Mutations in a minibinder designed against a Patescibacteria transporter

The target was a transporter from the Patescibacteria group, possibly a single domain of it, with this sequence: MTGQTNLFEVLKSLQVSCDGVEYGFASVKEYQSNSDDRILGTFKENEGLTIIASKEYFETNNIQYEGPYAKLTIEVHTSLELVGLTAVLARKLADNQISANVVAGYYHDHIFVQYAVRQKAVEAIENLKEVQIK

The starting binder had 76 residues: VEIQILELENAVFILIQEGDRAIFAEVDKKDNVIRVTDLNTGDTRVYKLPDDDGLTDEERLDYYADTALDIFRRLQ

Backbone model:
């Protein structure tokens, strides 16, 4: 039995949280250190270094950013081998006209949505518990 | 064989498992395609679905599931 049969069981027990923090995404050409605890993560691209951090970090450091976004955390432990969960979540949000950036952590998937629609997004994801599995 | 189906507004997800073999299929209702990932190999293939005019919602889900099952059996 593979872990793939657990996908729809995970959906039945789905819990999502939002910490209420306003986050942003930015790209910078030079970056000093990522020891600041307001930085969630970085990703190197050919165009520069992507930074995901709180709005407060960007404003304190005079960095232009895209946002604000809310961070939704999928509270069940997700395996990197659990195929399909991200696809289902992204489709559900898209059906509700919500754009989503998914960041797969080691323990949890995290979904960034525009801050203004954070409650709608939580509700949409939680409504997956009510979808019938045939 | 075990088949589980999850229908959303614009997509249908189908998980098929038999013993150690499994596929994950996503039907995109808008583009009328089915994307099938073989969970043992990681290979993904996309198939165009015929126009489904005249099917009821239930008949359509049955058709999607039958299509995914047929693909699953061909990948053996």
């Amino acid at each position: 039995m593979t872990g793939q049969t657990n996908l729809f069981e995970v959906l039945k027990s789905l819990q999502v949280s939002c910490d209420g923090v306003e986050y942003g995404f930015a790209s910078v050409k030079e970056y000093q250190s990522n020891s600041d605890d307001r930085i969630l993560g970085t990703f190197k691209e050919n165009e520069g270094l992507t930074i995901i951090a709180s709005k407060e970090y960007f404003e304190t450091n005079n960095i232009q950013y895209e946002g604000p976004y809310a961070k939704l955390t999928i509270e069940v432990h997700t395996s990197l081998e659990l195929v399909g969960l991200t696809a289902v979540l992204a489709r559900k949000l898209a059906d509700n006209q919500i754009s989503a950036n998914v960041v797969a952590g080691y323990y949890h998937d995290h979904i960034f949505v525009q801050y203004a629609v954070r409650q709608k997004a939580v509700e949409a994801i939680e409504n997956l518990k009510e979808v019938q599995i045939k | 064989v075990e088949i589980q189906i999850l229908e959303l507004e614009n997509a249908v997800f189908i998980l098929i498992q038999e013993g150690d073999r499994a596929i994950f299929a996503e039907v995109d209702k808008k583009d009328n395609v089915i994307r099938v990932t073989d969970l043992n190999t990681g290979d993904t293939r996309v198939y165009k679905l015929p126009d489904d005019d005249g099917l009821t919602d239930e008949e359509r889900l049955d058709y999607y599931a039958d299509t995914a099952l047929d693909i699953f059996r061909r990948l053996q």

The site comprised target helix residues Q4, T5, L7, F8, L11, K12, A87, V88, R91, K92, D95 and L128, with loop residues M1, V83, G84 and V131 to K134. The binder faced it mainly with its strands and their connecting loops. All structures and binding effects described here were computed, and none was measured. Each round mutated the running best, initially the starting binder, and was compared with it. Residues belong to the binder unless marked as the target's.

Round 1 tested L6M+Q17E. L6, in strand 1, lay against target F8 and V131, while Q17, in strand 2, only grazed target M1, T2 and T5. The pair came out ahead in the prediction and became the running best. M6 kept the leucine's partners and added target L11 and I133, E17 settled against target T5, and L61 gained contact with target K134. The flexible methionine may have filled the hydrophobic patch more fully, although its effect was not separated from that of E17.

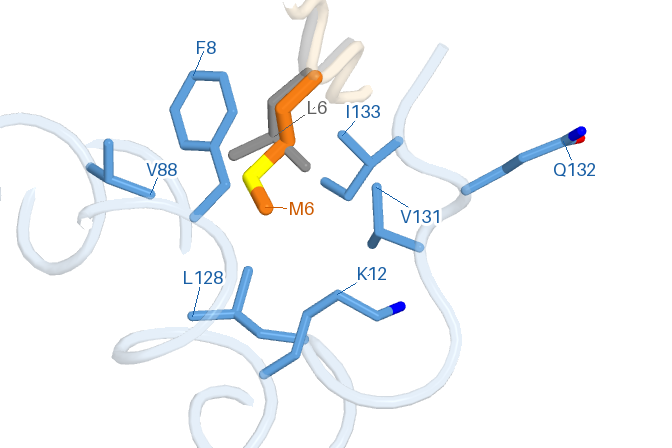
L6M near target F8, V131 and I133, with the old side chain in gray, the new one in orange and target residues in blue. Each close-up shows one of several predicted models, with close polar atoms joined by dashes; the text follows the consensus of the predictions, so the two can differ.

Round 2 introduced I5F+L8F+L15F. I5 formed a backbone hydrogen bond with target K134, L8 rested on target R91, K92 and V131, and L15 touched target T5 and F8. Predicted binding was greatly reduced. F5 touched target K134 without that bond, the ring at position 8 reached target V88 and L128, and F15 shifted to target N6. E9 and N10 stopped packing against target D95, suggesting that the added bulk displaced the sheet.

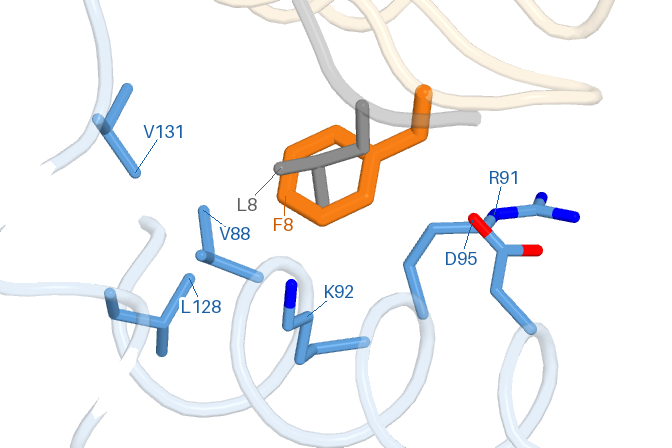
L8F among target V88, R91, K92 and L128.

Round 3 combined Q4I+F13W+E17Y. Q4 touched target F8, E17 touched target T5, and F13, in strand 2, sat among target F8, A87, V88 and R91. The calculation strongly disfavored the variant and gave it no reliable placement on the target. Tryptophan may have been too large for the space between the target helices, but the other mutations could also have been responsible.

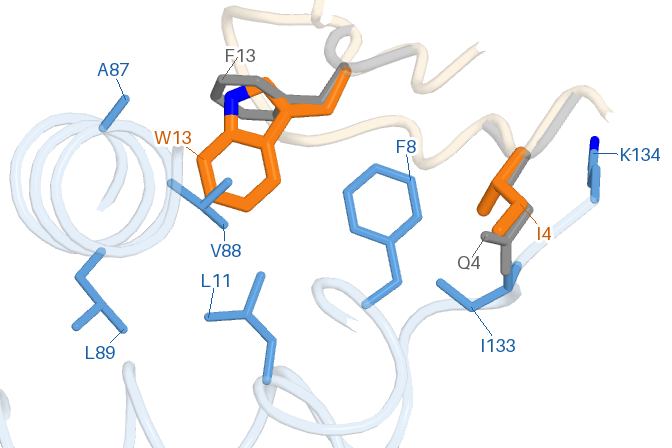
F13W and Q4I, laid onto the earlier design's pose, near target F8, A87, V88 and I133.

In round 4 the mutations were I5S+I14F+L61W. I5 supplied the backbone bond to target K134, L61 in helix 1 touched the same lysine, and I14 had no consistent partner. The set was predicted to stabilize the complex and was carried forward. S5 kept the backbone bond and added a hydrogen bond to the backbone of target K134, while W61 lay against that residue and F14 brushed target F8. M6 gained target K12 and lost target I133. A small hydroxyl and a broad ring plausibly held the target's terminal lysine better.

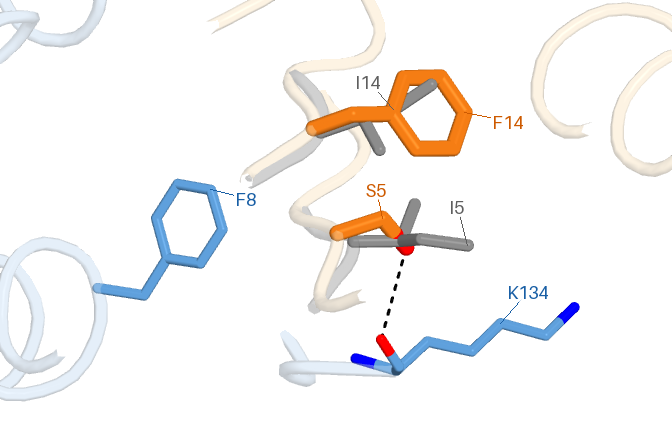
I5S and I14F with target F8 and K134.

Round 5 examined E7R+E9N+L15M. E7 only skimmed target V131, and L15 contacted target L7 and F8. E9, in the loop after strand 1, lay against target D95 and shared a backbone hydrogen bond with it despite their like charges. The variant came out far behind in the prediction. R7 and M15 kept similar contacts, but N9 scarcely reached target D95, and S5 lost its added bond. Any relief of charge repulsion was apparently outweighed by looser attachment at both ends of strand 1.

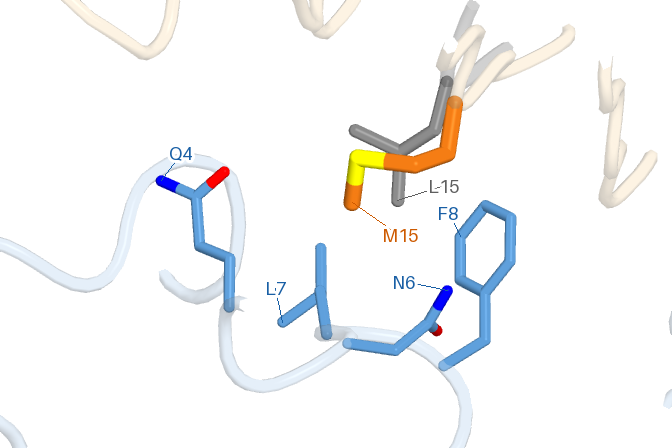
L15M beside target L7 and F8.

Round 6 brought together E9R+A11M+F13L. E9 adjoined target D95, A11 lay against target R91, and F13 occupied its hydrophobic pocket. These changes were predicted to destabilize the complex severely, and no dependable binding mode emerged. Arginine might have complemented the aspartate, but methionine could have crowded target R91 and leucine could have underfilled the pocket.

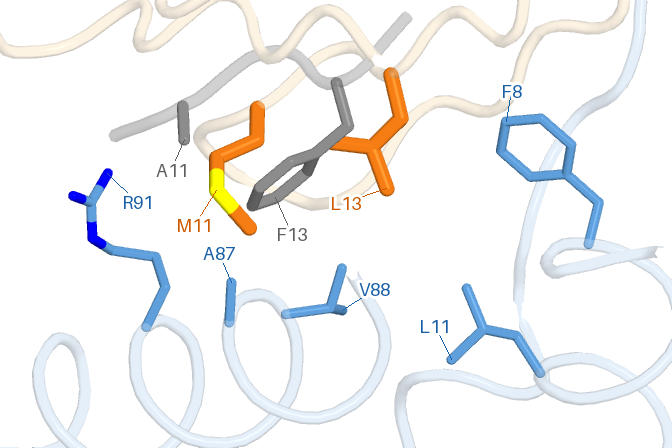
F13L and A11M near target F8, A87, V88 and R91.

Round 7 applied F13I+F24Y to a pair of aromatic contacts. F24, in strand 3, covered target L7, G84 and A87, the last of which it shared with F13. Predicted binding was sharply reduced, and the binder's position became uncertain. Isoleucine removed a flat ring and tyrosine brought a hydroxyl to a largely nonpolar surface, so either could have disturbed the packing.

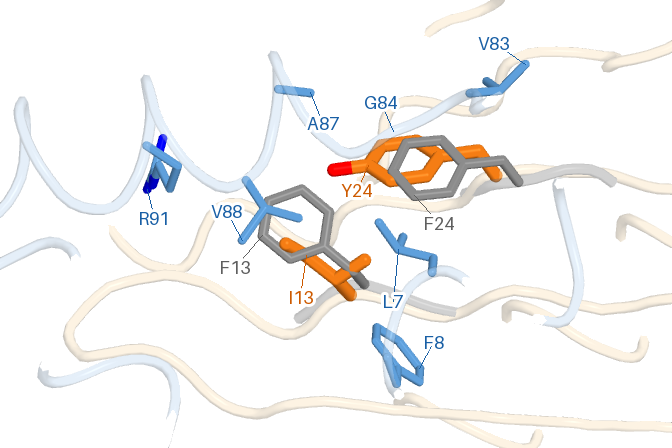
F24Y and F13I with target L7, F8, G84, A87 and V88.

For round 8, the substitutions were Q4I+N10P+F14M. Q4 touched target F8 and by now also bonded to the backbone of target T5. N10 held target D95 through backbone and side-chain hydrogen bonds, and F14 lightly touched target F8. The variant fell far behind in the prediction, without a trustworthy docked structure. Lost hydrogen bonding was a plausible cause, since isoleucine has no polar side chain and proline has no backbone NH.

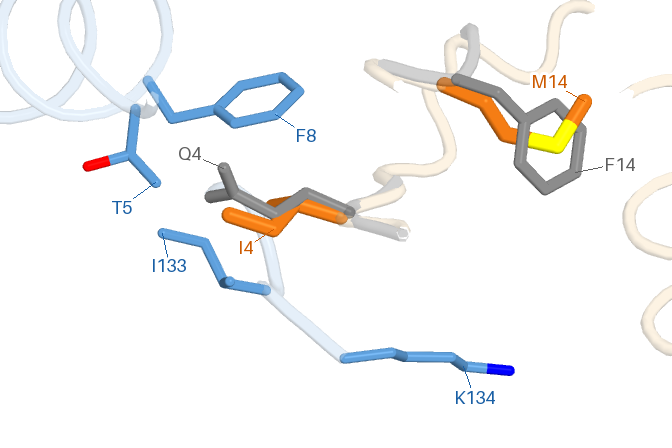
Q4I and F14M near target T5, F8 and I133.

Round 9 tested S5M+M6L+W61L, which returned positions 6 and 61 to leucine. S5 and W61 engaged target K134, and M6 touched target F8, K12 and V131. The calculation disfavored the combination. M5 retained the backbone bond but not the serine's additional one, L6 exchanged target K12 for I133, and L61 made no lasting contact. A weaker hold on target K134 may explain the decline.

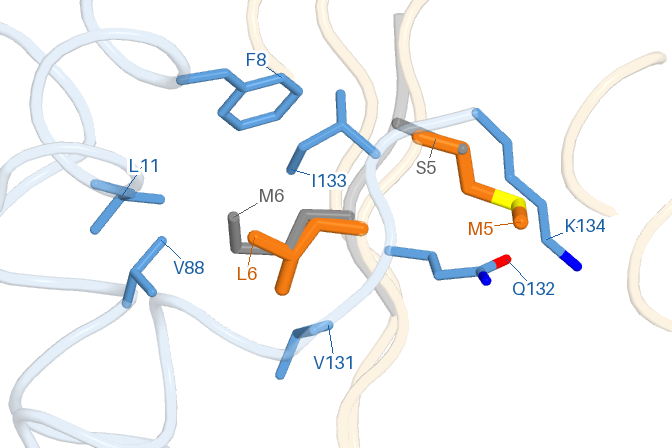
M6L and S5M beside target F8, V131, I133 and K134.

Round 10 made the changes F24W+L39F+W61Y. F24 lay over target L7, G84 and A87, loop residue L39 met target Q4 and V83, and W61 contacted target K134. The variant came out behind in the prediction. W24 gained target F8 and V88 but left A87, while F39 and Y61 kept their predecessors' partners. Q4 and S5 lost hydrogen bonds to the target backbone, so the larger rings at 24 and 39 may have been accommodated at the expense of strand 1.

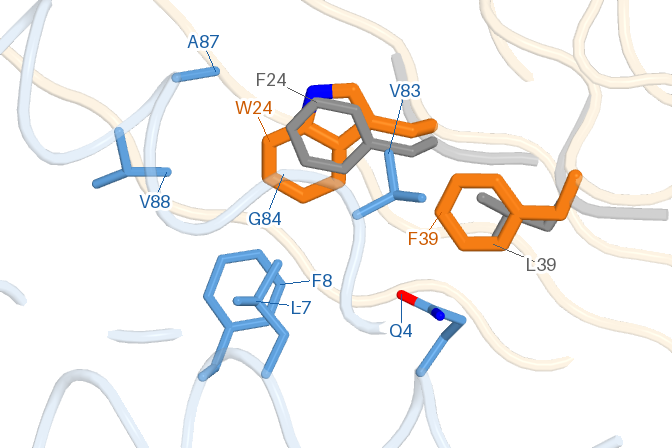
F24W and L39F with target Q4, L7, F8, V83, G84 and V88.

Round 11 comprised E7D+F13R+F14Y. E7 and F14 had only marginal contact with target V131 and F8, respectively, whereas F13 was surrounded by target F8, A87, V88 and R91. The complex was predicted to be much less stable, and its arrangement could not be assigned with confidence. The likeliest cause was arginine's positive charge in a hydrophobic pocket bordered by target R91.

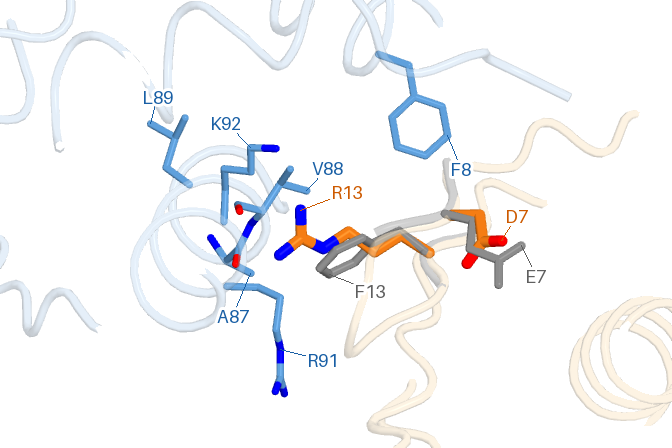
F13R and E7D, laid onto the earlier design's pose, near target F8, V88, R91 and K92.

Round 12 evaluated E9Y+R35W+L39F. E9 and R35 (strand 4) each sat near a like charge, target D95 and R91 respectively, and L39 touched target Q4 and V83. Predicted binding was substantially reduced. Y9 preserved the backbone bond and packing at target D95, W35 found no stable partner, and F39 added target G3. Q4 lost its bond to target T5 and M6 lost target K12, but these small differences did not readily explain so large a decline.

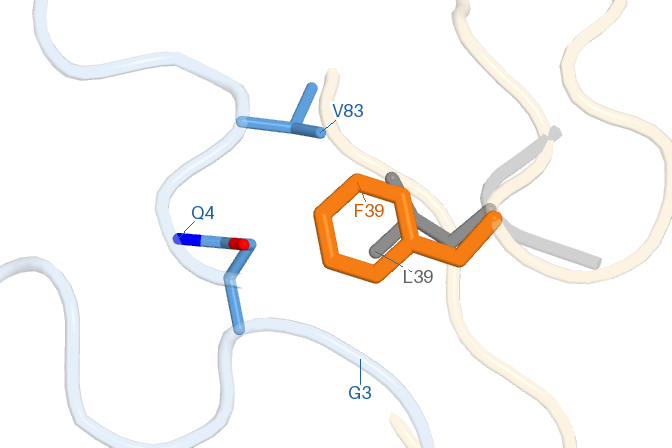
L39F beside target G3, Q4 and V83.

In round 13, R21N+V27A+D52T altered two positions in strand 3 and one in a loop, none in regular contact with the target. The calculation favored this variant, which became the running best. The new residues made no consistent target contacts either, so the interface offered no explanation. An indirect effect on the binder's fold was possible.

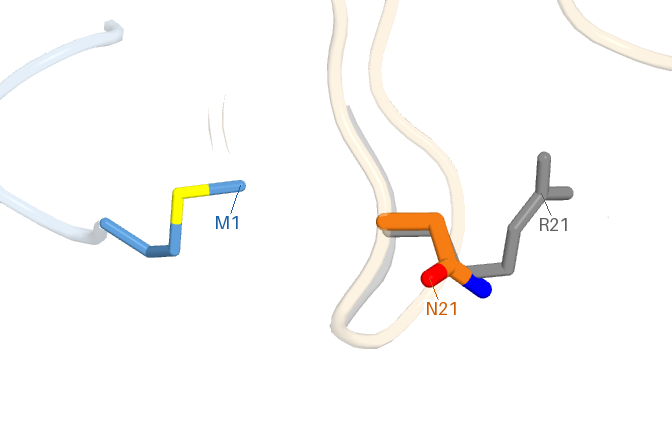
R21N with target M1.

Round 14 combined E7Y+F24Y+N40R. E7 grazed target V131, N40 grazed target M1, and F24 now contacted target L7, G84, A87 and V88. The variant ended far behind in the prediction and lacked a well-defined bound position. As in round 7, the hydroxyl of Y24 may have been poorly suited to this nonpolar patch, although again it was not tested alone.

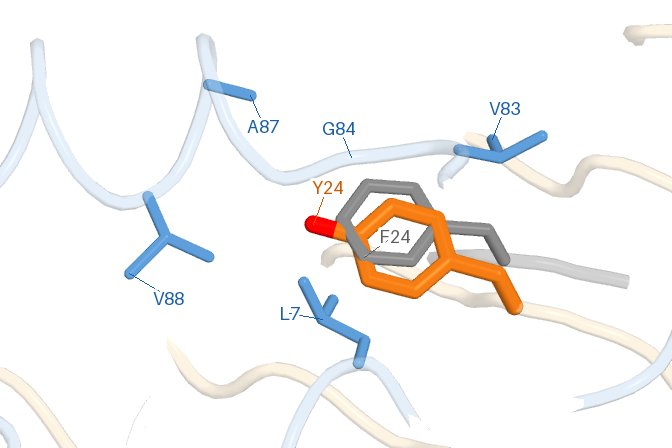
F24Y near target L7, G84, A87 and V88.

Round 15 paired E9L+F13Y, replacing the glutamate beside target D95 and the ring among target F8, A87, V88 and R91. The pair was strongly disfavored by the calculation, which left the binding geometry unresolved. Tyrosine kept the ring, but the pocket may have had neither room nor a partner for its hydroxyl. Leucine in the loop could also have contributed.

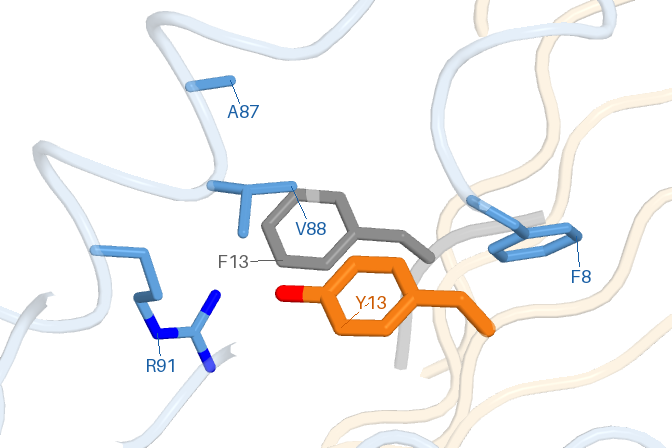
F13Y among target F8, A87, V88 and R91.

Round 16 introduced D20W+E26S+D28V. D20 had slight contact with target M1, while E26 and D28, in strand 3, each formed a salt bridge with target R91. The mutations were predicted to destabilize the complex greatly, and no credible bound structure resulted. Neither serine nor valine can balance an arginine's charge, making loss of the salt bridges the most likely reason.

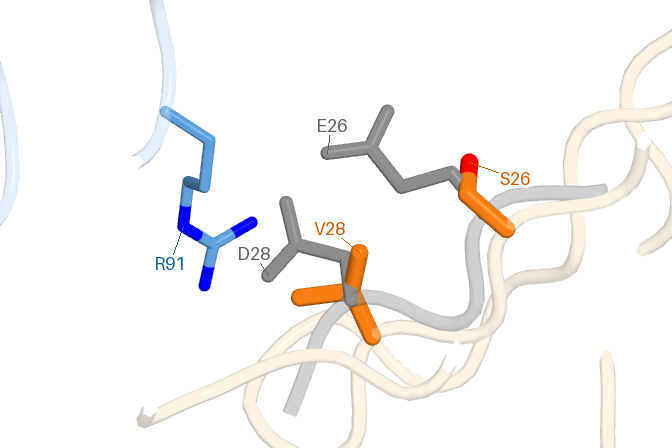
D28V and E26S beside target R91.

Round 17 tested Q4L+E9P+W61E. Q4 bonded to target T5 and touched target F8, E9 bonded to target D95, and W61 rested against target K134. Predicted binding was much reduced. E61 formed a salt bridge with target K134 and L4 reached target I133, but L4 and P9 lacked the earlier hydrogen bonds. S5 lost its added bond and N10 its backbone bond to target D95. The new contacts apparently could not compensate for these losses.

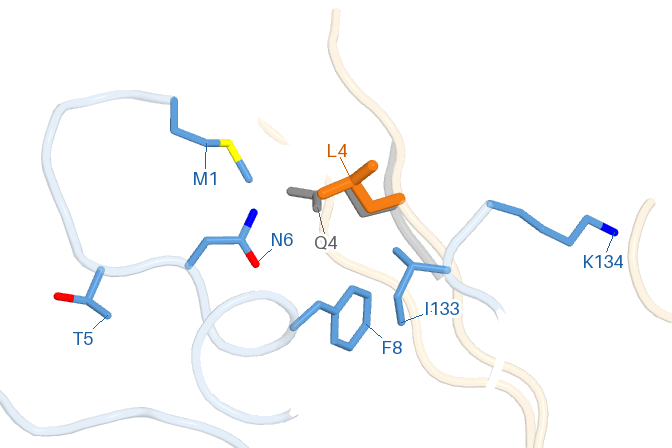
Q4L near target T5, F8 and I133.

Round 18 applied E9T+A11V+F14Y where E9 met target D95, A11 met target R91 and F14 brushed target F8. The variant came out far behind in the prediction. T9 kept the backbone bond without the packing, and V11 and Y14 retained similar contacts. N10 lost its backbone bond to target D95, Q4 lost its bond to target T5, and M6 left target K12. The β-branched residues flanking N10 may have distorted the loop.

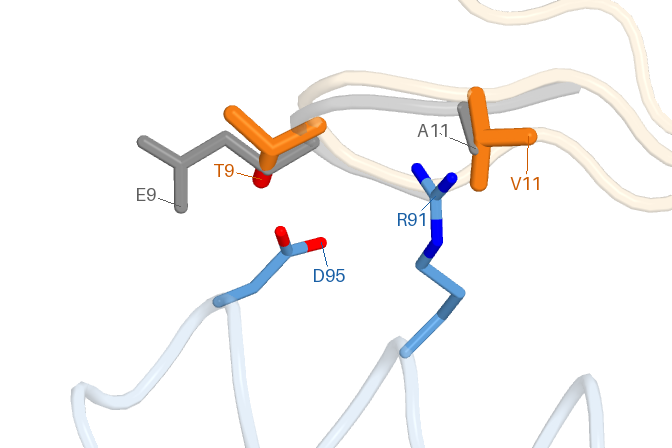
E9T and A11V with target R91 and D95.

The best design overall was that of round 13, carrying I5S+L6M+I14F+Q17E+R21N+V27A+D52T+L61W. It came out far ahead of the starting binder in the prediction, with a confidently modelled interface.

Its sequence was: VEIQSMELENAVFFLIEEGDNAIFAEADKKDNVIRVTDLNTGDTRVYKLPDTDGLTDEERWDYYADTALDIFRRLQ

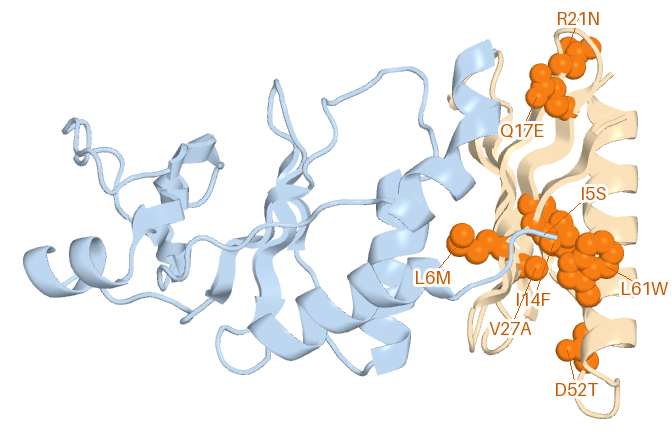
The whole final complex, with the target in pale blue, the binder in pale orange and side chains that differ from the start as orange spheres.

Because mutations were always made in groups, the preferences at individual positions remain inferences. The predictions favored a hydrophobic center, with F13 against target F8, A87, V88 and R91, and F24 over target L7, G84, A87 and V88. Around it they favored flexible methionine at 6, leucine at 8, 15 and 39, and a small alanine at 11. The preferred polar contacts were the acids E26 and D28 at target R91, E9 and N10 at target D95, and Q4 at the backbone of target T5. Target K134 was best engaged by serine at 5 and tryptophan at 61.

The predictions argued against replacing F13, adding a hydroxyl or bulk at 24, crowding the sheet with more large rings at 5, 8 and 15, removing the acids at 26 and 28, or placing proline at 9 or 10. Every variant that replaced E9 also fell far behind in the calculation, despite that residue's proximity to a like charge. Overall, the predictions favored close hydrophobic packing that left the surrounding hydrogen bonds and salt bridges intact.